The target was a DUF6525 family protein from an uncultured Jannaschia species. Its site comprised a helical surface, an adjoining loop and a proline-rich stretch at the end of the chain shown. Every structure and binding outcome described here was computed, not measured.

Target sequence: MTRERPDPSAELRASQARRRLMNEYDHLPAELRAWLATAKLQWAPRSAARAWRRALWRGLGRKRRALELMDALEAERIAREGLPYTPPGPDRP

Starting minibinder, 66 residues: SEKVTIRVDGLDIEVEKSKDPNAPYPYWARRVGGNQWVRLIYYASIEEAKEAARRFVKNFPYLFRQ

Structure prediction before any mutation:
Amino acid sequence: MTRERPDPSAELRASQARRRLMNEYDHLPAELRAWLATAKLQWAPRSAARAWRRALWRGLGRKRRALELMDALEAERIAREGLPYTPPGPDRP
Amino acid sequence: SEKVTIRVDGLDIEVEKSKDPNAPYPYWARRVGGNQWVRLIYYASIEEAKEAARRFVKNFPYLFRQ
């Protein structure tokens, strides 16, 4: 029966992938890490880093401006692709 | 649904699994009585999420004072 047990090798690979992503996230700039903690979309850390570097360049190195550009970029992606989950409400996530 | 409350740096922090099975980040944290959920990025168990919440409160305390 395919529902009886999870594949142990797949569980190990998934755990390792999560640890690699956590490590990549932990090496991001602090402002980007905080922004990701309240972002609406799931961002891969490397994709977020690329967008952040572009936002800093467009904002002439100003971090608040770069964060506004990140908000705008995310809003554009949501407008095109939708939000694939129910966002947290006041009573529960 | 998995939910725990932990105490970190004088704050009571709720750590809770999202009820949406499609949520990309299943575990979230908030100060008890607060109004902003913080996603605990890339965690898959309540025990991992508790440790992540301690780290996030320490690293980003302002996110938990709202």
């Amino acid at each position: 029966m395919t529902r009886e047990r999870p594949d142990p090798s797949a569980e190990l690979r998934a755990s390792q992938a999560r640890r690699r992503l956590m490590n990549e996230y932990d090496h991001l700039p602090a402002e980007l890490r905080a922004w990701l903690a309240t972002a609406k979309l799931q961002w891969a850390p490397r994709s977020a880093a690329r967008a952040w570097r572009r936002a800093l360049w467009r904002g002439l190195g100003r971090k608040r401006r770069a964060l506004e550009l990140m908000d705008a970029l995310e809003a554009e992606r949501i407008a095109r692709e939708g939000l694939p989950y129910t966002p947290p409400g006041p009573d529960r996530p | 649904s998995e939910k725990v409350t932990i105490r970190v740096d004088g704050l009571d922090i709720e750590v809770e699994k999202s009820k949406d099975p499609n949520a990309p980040y299943p575990y979230w944290a908030r100060r008890v009585g607060g109004n902003q959920w913080v996603r605990l990025i890339y965690y898959a168990s309540i025990e991992e999420a508790k440790e992540a919440a301690r780290r996030f409160v320490k690293n980003f305390p302002y996110l938990f004072r709202q």

The starting binder met the target mostly through its loops. Each step made one or more swaps in the template, meaning the best design so far. Swaps always refer to binder residues.

## Step 1: R39H, Y42K, Y62F

Binder Arg39 hydrogen-bonded to target Tyr85 and the backbone of Ala37, Ala39, Lys40 and Leu41. Binder Tyr42 lay against target Leu21, Met22, Tyr25 and Pro45, while binder Tyr62 grazed target Ala34. With all three swapped, predicted affinity fell sharply. No reliable complex emerged, and the loss could not be assigned to one swap.

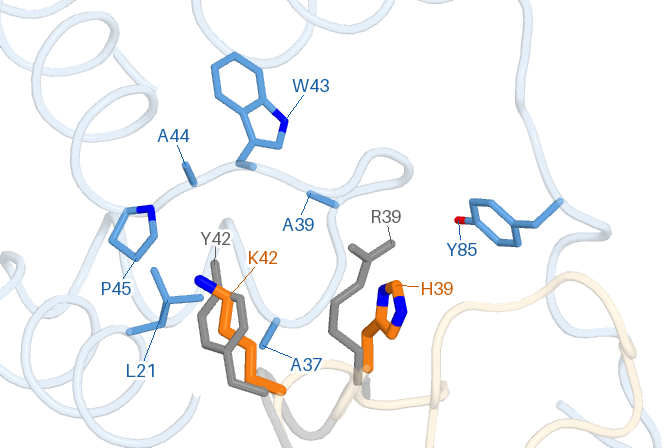
R39H and Y42K overlaid on the template pose, with old side chains gray, new ones orange and target residues, including Leu21, Ala37 and Tyr85, blue. Dashes in these pictures mark polar contacts in a single prediction; the discussion ignores those that don't recur across predictions.

## Step 2: Y25F, A44G, F60L

Binder Tyr25 touched target Gln42, binder Ala44 met target Arg18, and binder Phe60 rested on target Arg33 and Ala34. The variant was a poorer predicted binder. Its Leu60 kept the same partners and Phe25 reached target Leu21, but Gly44 hardly met target Arg18. Some contacts with target Arg92 and Pro93 also vanished, perhaps outweighing gains elsewhere.

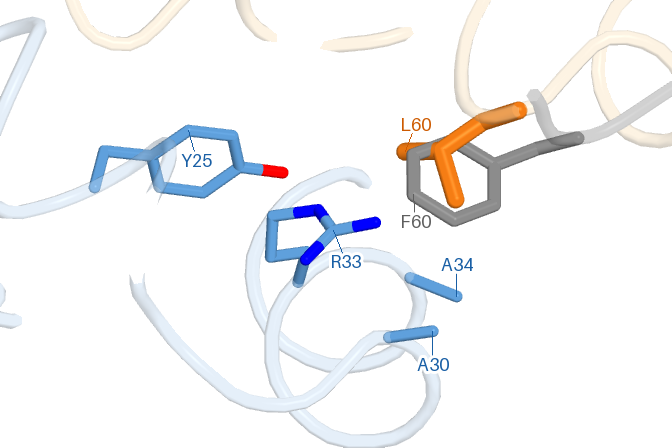
F60L beside target Tyr25, Ala30, Arg33 and Ala34.

## Step 3: R39V

Valine replaced binder Arg39, which bonded to the target loop's backbone. Predicted binding was greatly reduced, and the binder could not be placed with confidence. A short, nonpolar side chain presumably could not replace arginine's reach and hydrogen-bond donors.

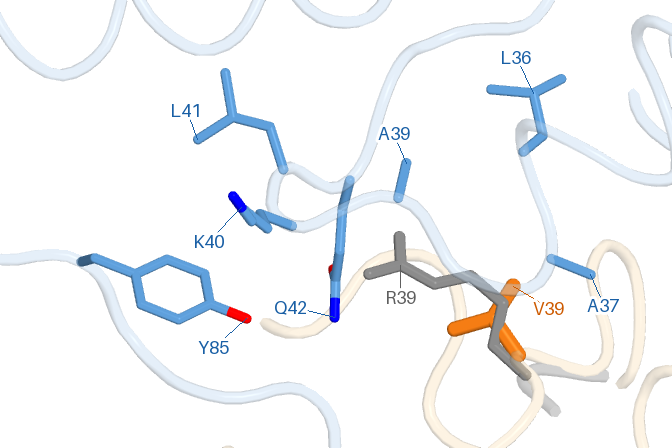
R39V among target Ala37, Ala39, Lys40, Leu41 and Tyr85.

## Step 4: K17D

This swap reversed the charge of binder Lys17, a strand residue that only brushed target Pro93. Predicted affinity fell. The modelled complex was uncertain, and so marginal a contact did not explain the loss.

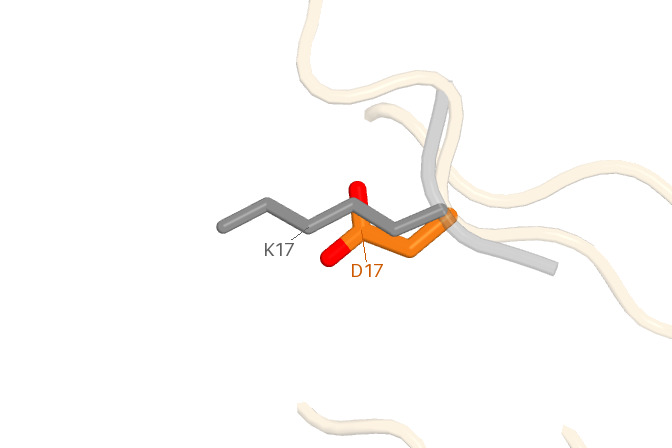
K17D, with no target residue near enough to draw.

## Step 5: Y42E, R55E, F56L

Binder Tyr42 occupied the patch around target Met22. On the binder's helix, Arg55 formed a salt bridge with target Asp26, and Phe56 contacted target Tyr25 and Ala37. Together the swaps reduced predicted binding and left no dependable pose. Lost aromatic packing and repulsion from Asp26 were both plausible causes.

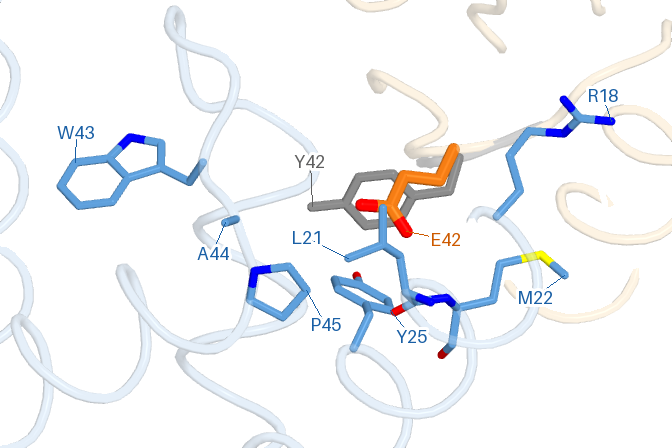
Y42E overlaid on the template pose, near target Leu21, Met22, Tyr25 and Pro45.

## Step 6: W28Y, W37R, R39E

Binder Trp28 and Trp37 both leaned on target Pro88 and Pro93, while binder Arg39 engaged the target loop. This combination was a far poorer predicted binder, with no trustworthy placement. Glutamate cannot donate hydrogen bonds as arginine does, which may have contributed, although the swaps were not separated here.

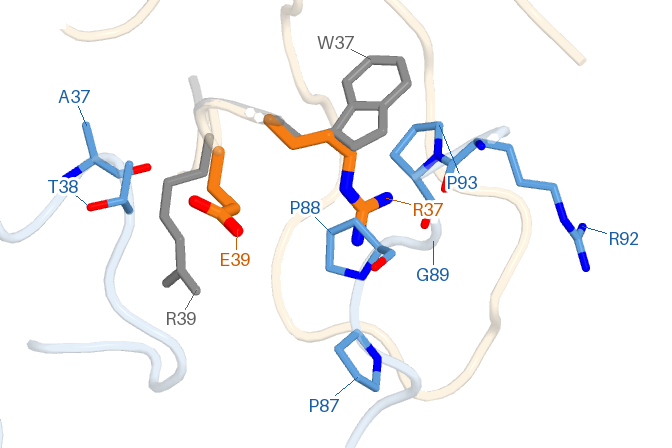
R39E and W37R overlaid on the template pose, near target Ala37, Pro88, Arg92 and Pro93.

## Step 7: V38I, I41L, L63Q

In the binder's loops, Val38 skimmed target Ala37, Ile41 sat against target Tyr25 and Leu36, and Leu63 covered target Ala34. Predicted affinity dropped steeply, and the binding geometry became unclear. Two swaps were conservative, making polar Gln63 a suspect, but altered branching could also have mattered.

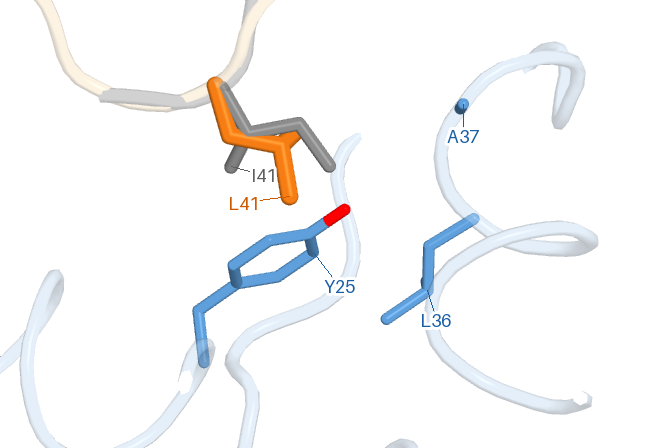
I41L beside target Tyr25, Leu36 and Ala37.

## Step 8: W37R

Binder Trp37 nestled against target Pro88, Arg92 and Pro93 and hydrogen-bonded to the Gly89 backbone. Arginine in its place greatly reduced predicted binding, and no convincing complex formed in the model. Proline rings stack well on aromatic faces, so the loss of the indole was a likely cause.

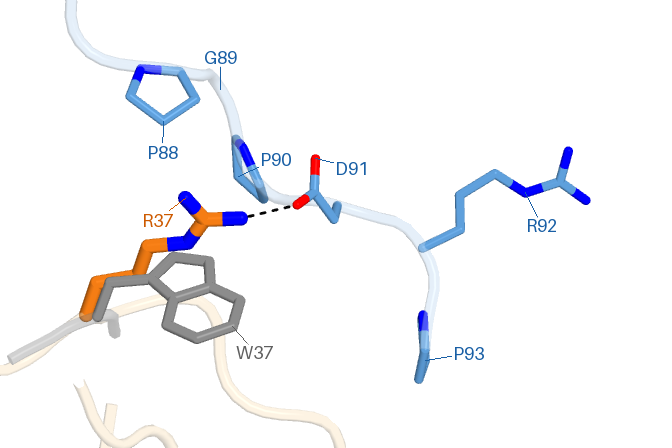
W37R along target Pro88 to Pro93.

## Step 9: S18E, Y43L, A44R

Binder Ser18 hydrogen-bonded to the backbone of target Pro93, while binder Tyr43 and Ala44 touched target Met22 and Arg18, respectively. The result was a poorer predicted binder whose contacts could not be established. Placing arginine beside target Arg18 may have added repulsion to any loss of packing or hydrogen bonding.

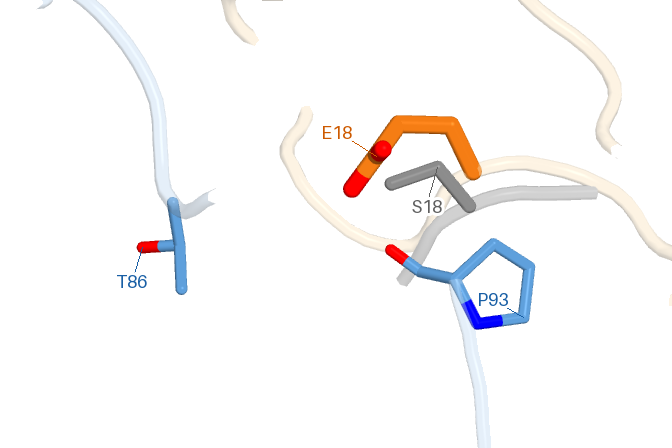
S18E overlaid on the template pose, near target Thr86 and Pro93.

## Step 10: R30F

From a binder strand, Arg30 hydrogen-bonded to the backbone of target Pro90. With phenylalanine there, predicted affinity fell markedly and the pose was uncertain. The ring has no donor for that bond, which may have helped hold the target's tail.

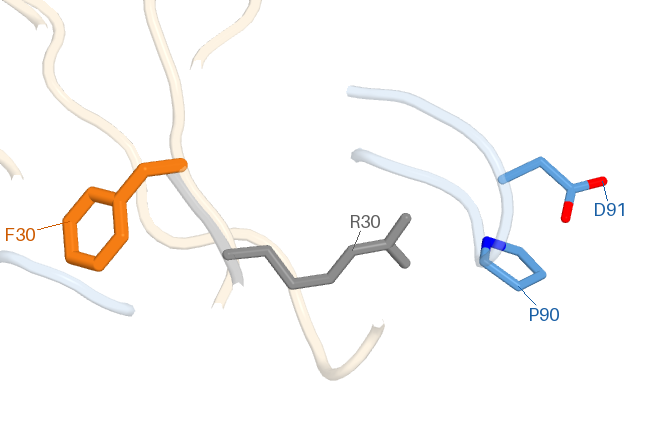
R30F overlaid on the template pose, near target Pro90 and Asp91.

## Step 11: P24W, W37I, L63Y

Binder Pro24, Trp37 and Leu63 contacted the target's Gln42, proline-rich tail and Ala34, respectively. Predicted binding was much reduced, without a credible bound arrangement. Removal of Trp37 probably contributed, as in step 8, though the bulkier residues at 24 and 63 may also have fitted badly.

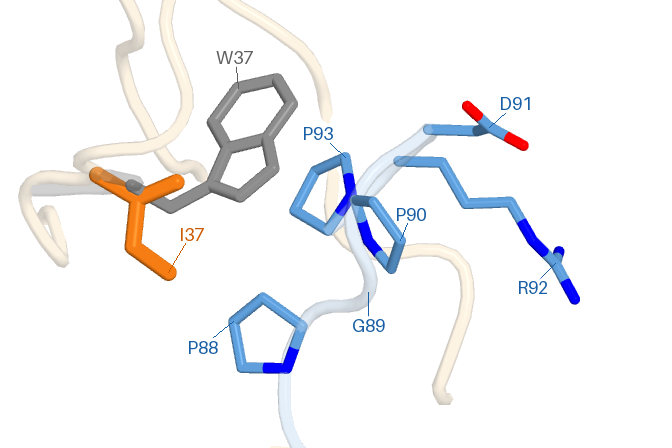
W37I overlaid on the template pose, along target Pro88 to Pro93.

## Step 12: Q36R

Binder Gln36, in a loop, made only glancing contact with target Thr38. Predicted binding was essentially unchanged by arginine, and the swap was not kept. The new side chain touched Thr38 just as lightly, suggesting that this position contributed little.

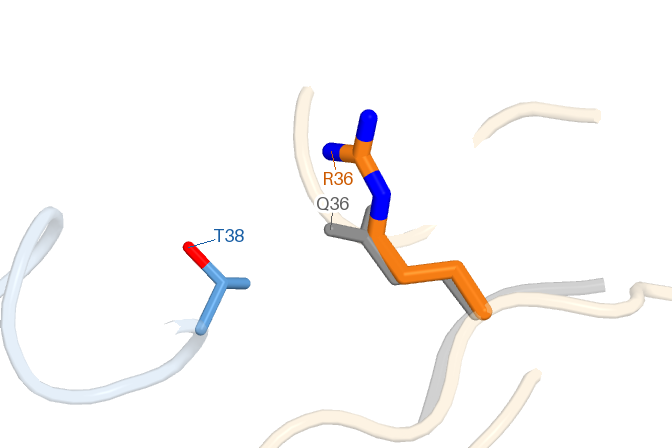
Q36R beside target Thr38.

## Step 13: R39P

Proline replaced binder Arg39, which, besides its side-chain bonds, paired its backbone with that of target Ala37. Predicted affinity fell a long way, and no pose could be trusted. Proline lacks both a guanidinium group and a backbone NH, so either kind of bond may have suffered.

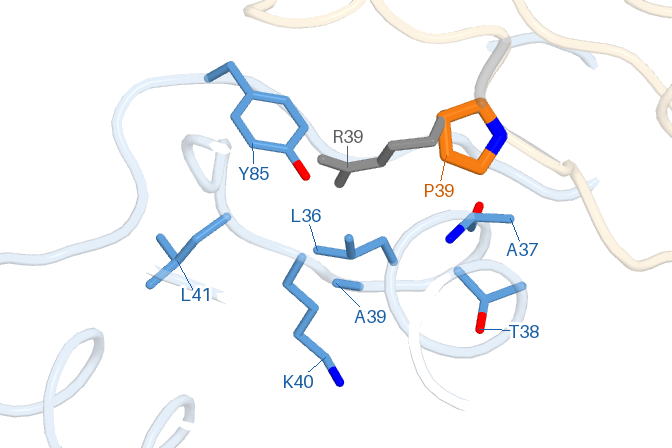
R39P overlaid on the template pose, near target Leu36 to Leu41 and Tyr85.

## Step 14: L63N

Binder Leu63 made a nonpolar contact with Ala34 on a target helix. Asparagine gave a far poorer predicted binder that could not be reliably positioned. This small contact apparently needed hydrophobic cover, consistent with step 7, although an effect on the binder's own fold was also possible.

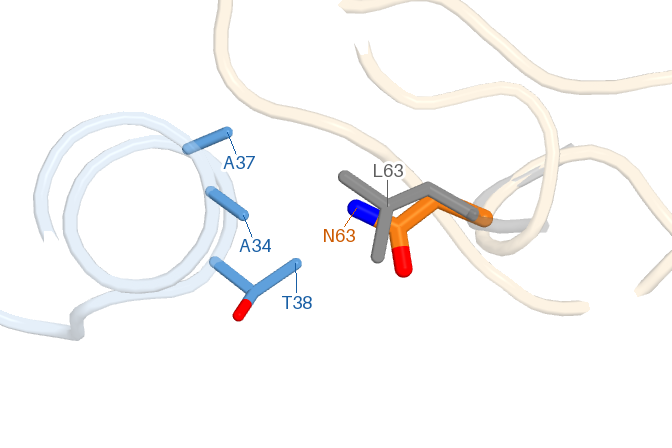
L63N overlaid on the template pose, near target Ala34, Ala37 and Thr38.

## Step 15: Q36F, R39M, L63M

Binder Gln36 grazed target Thr38, while binder Arg39 and Leu63 engaged the target's loop and Ala34. The swaps strongly reduced predicted binding and left the interface unresolved. Methionine offers length without arginine's donors, a plausible cause that this step did not isolate.

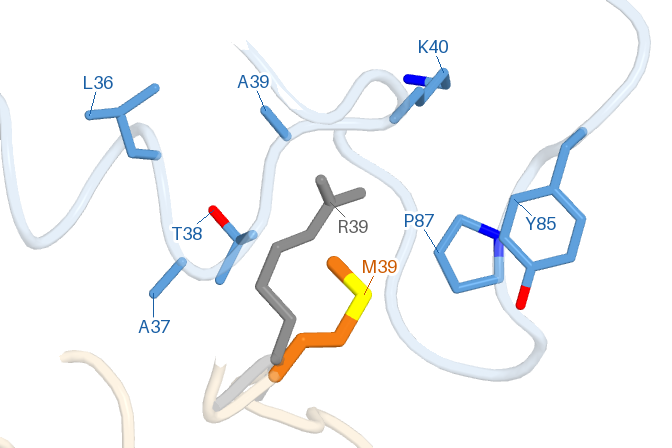
R39M among target Leu36 to Lys40, Tyr85 and Pro87.

## Step 16: Y25D, Q36L, R39Y

Binder Tyr25 rested on target Gln42, binder Gln36 lay at the edge of target Thr38, and binder Arg39 bonded to the target loop. Predicted affinity fell heavily, with no well-defined complex. Tyrosine probably could not reproduce arginine's bonding, though the other swaps may have shared the cost.

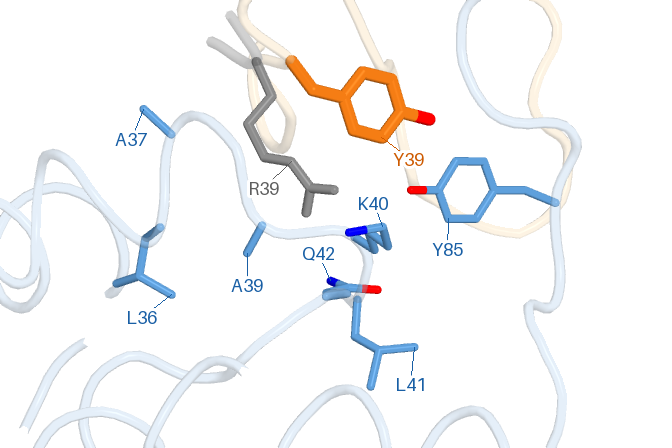
R39Y overlaid on the template pose, near target Ala37, Lys40, Leu41 and Tyr85.

## Step 17: N59E

Asn59, on the binder's helix, scarcely reached target Arg33. With glutamate there, predicted affinity rose sharply, and this variant replaced the starting design as the template. Binder Glu59 formed a salt bridge with Arg33, and binder Arg39 gained packing against target Gln42. The longer, negatively charged side chain likely turned a near miss into a useful ion pair.

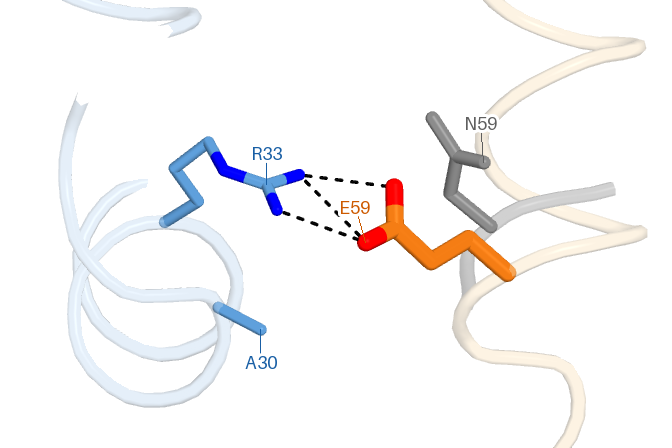
N59E beside target Ala30 and Arg33.

## Step 18: P24I, W28Y, I41F

In the template carrying N59E, binder Pro24 lightly touched target Gln42, binder Trp28 lay on target Pro88 and Pro93, and binder Ile41 met target Tyr25 and Leu36. Predicted binding was improved, and all three swaps were kept.

Binder Ile24 now pressed against target Gln42 and hydrogen-bonded to it through its own backbone. Binder Tyr28 lined target Pro88, Gly89 and Pro90, while binder Phe41 retained its predecessor's partners. Binder Ser18 and Asn22 also gained hydrogen bonds to target Pro90 and Gln42, respectively. A closer fit to the loop and tail may explain the gain, but no single swap could be credited.

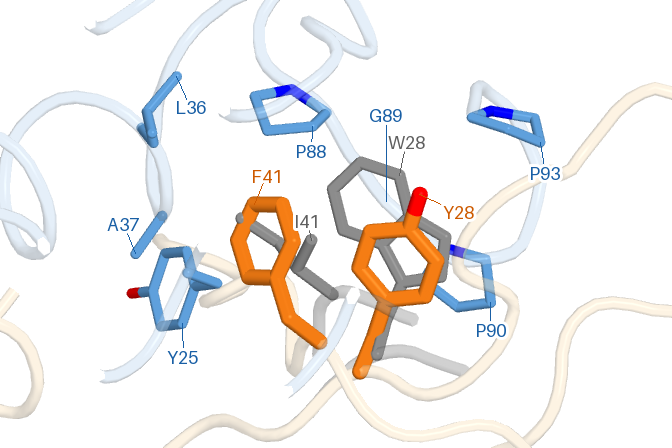
W28Y and I41F with target Tyr25, Leu36, Pro88, Gly89 and Pro90.

## Final design and target preferences

The best design came from step 18. It carried P24I, W28Y, I41F and N59E, had a confidently modelled interface, and was a far better predicted binder than the start.

Final sequence: SEKVTIRVDGLDIEVEKSKDPNAIYPYYARRVGGNQWVRLFYYASIEEAKEAARRFVKEFPYLFRQ

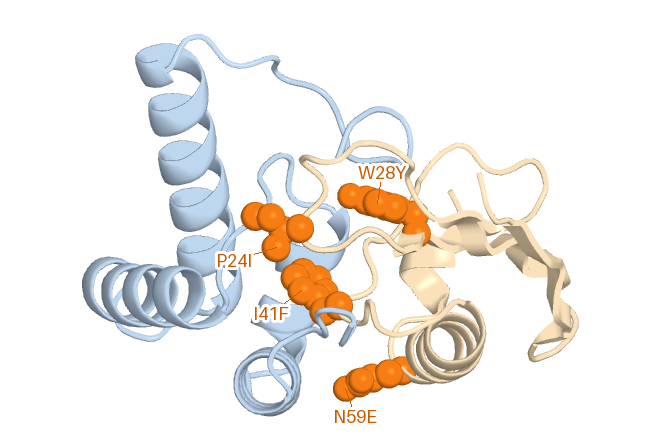
The final complex, with the target pale blue, the binder pale orange and side chains that differ from the start as orange spheres.

The predictions favored a binder that offered hydrogen-bond donors to the target's exposed backbone. Arginine at binder position 39 served the loop around target Ala39 and Leu41, and every variant lacking it fared far worse. Single swaps also supported keeping binder Trp37 against the proline-rich tail, Leu63 over target Ala34, and Arg30, although its bond to the tail was not seen in the final complex.

The clearest predicted gain came from an acidic side chain at binder position 59, opposite target Arg33. Binder Ile24, Tyr28 and Phe41 were favored as a set, supplying nonpolar or aromatic surface to target Gln42, the tail prolines and the Tyr25 and Leu36 patch. Aromatic residues at binder positions 42, 56 and 60 covered the helical surface, though they were changed only in combinations, while position 36 tolerated arginine. The predictions argued against removing the donors at binder positions 30 and 39, giving up the aromatic ring at 37, making 63 polar or placing aspartate at 17.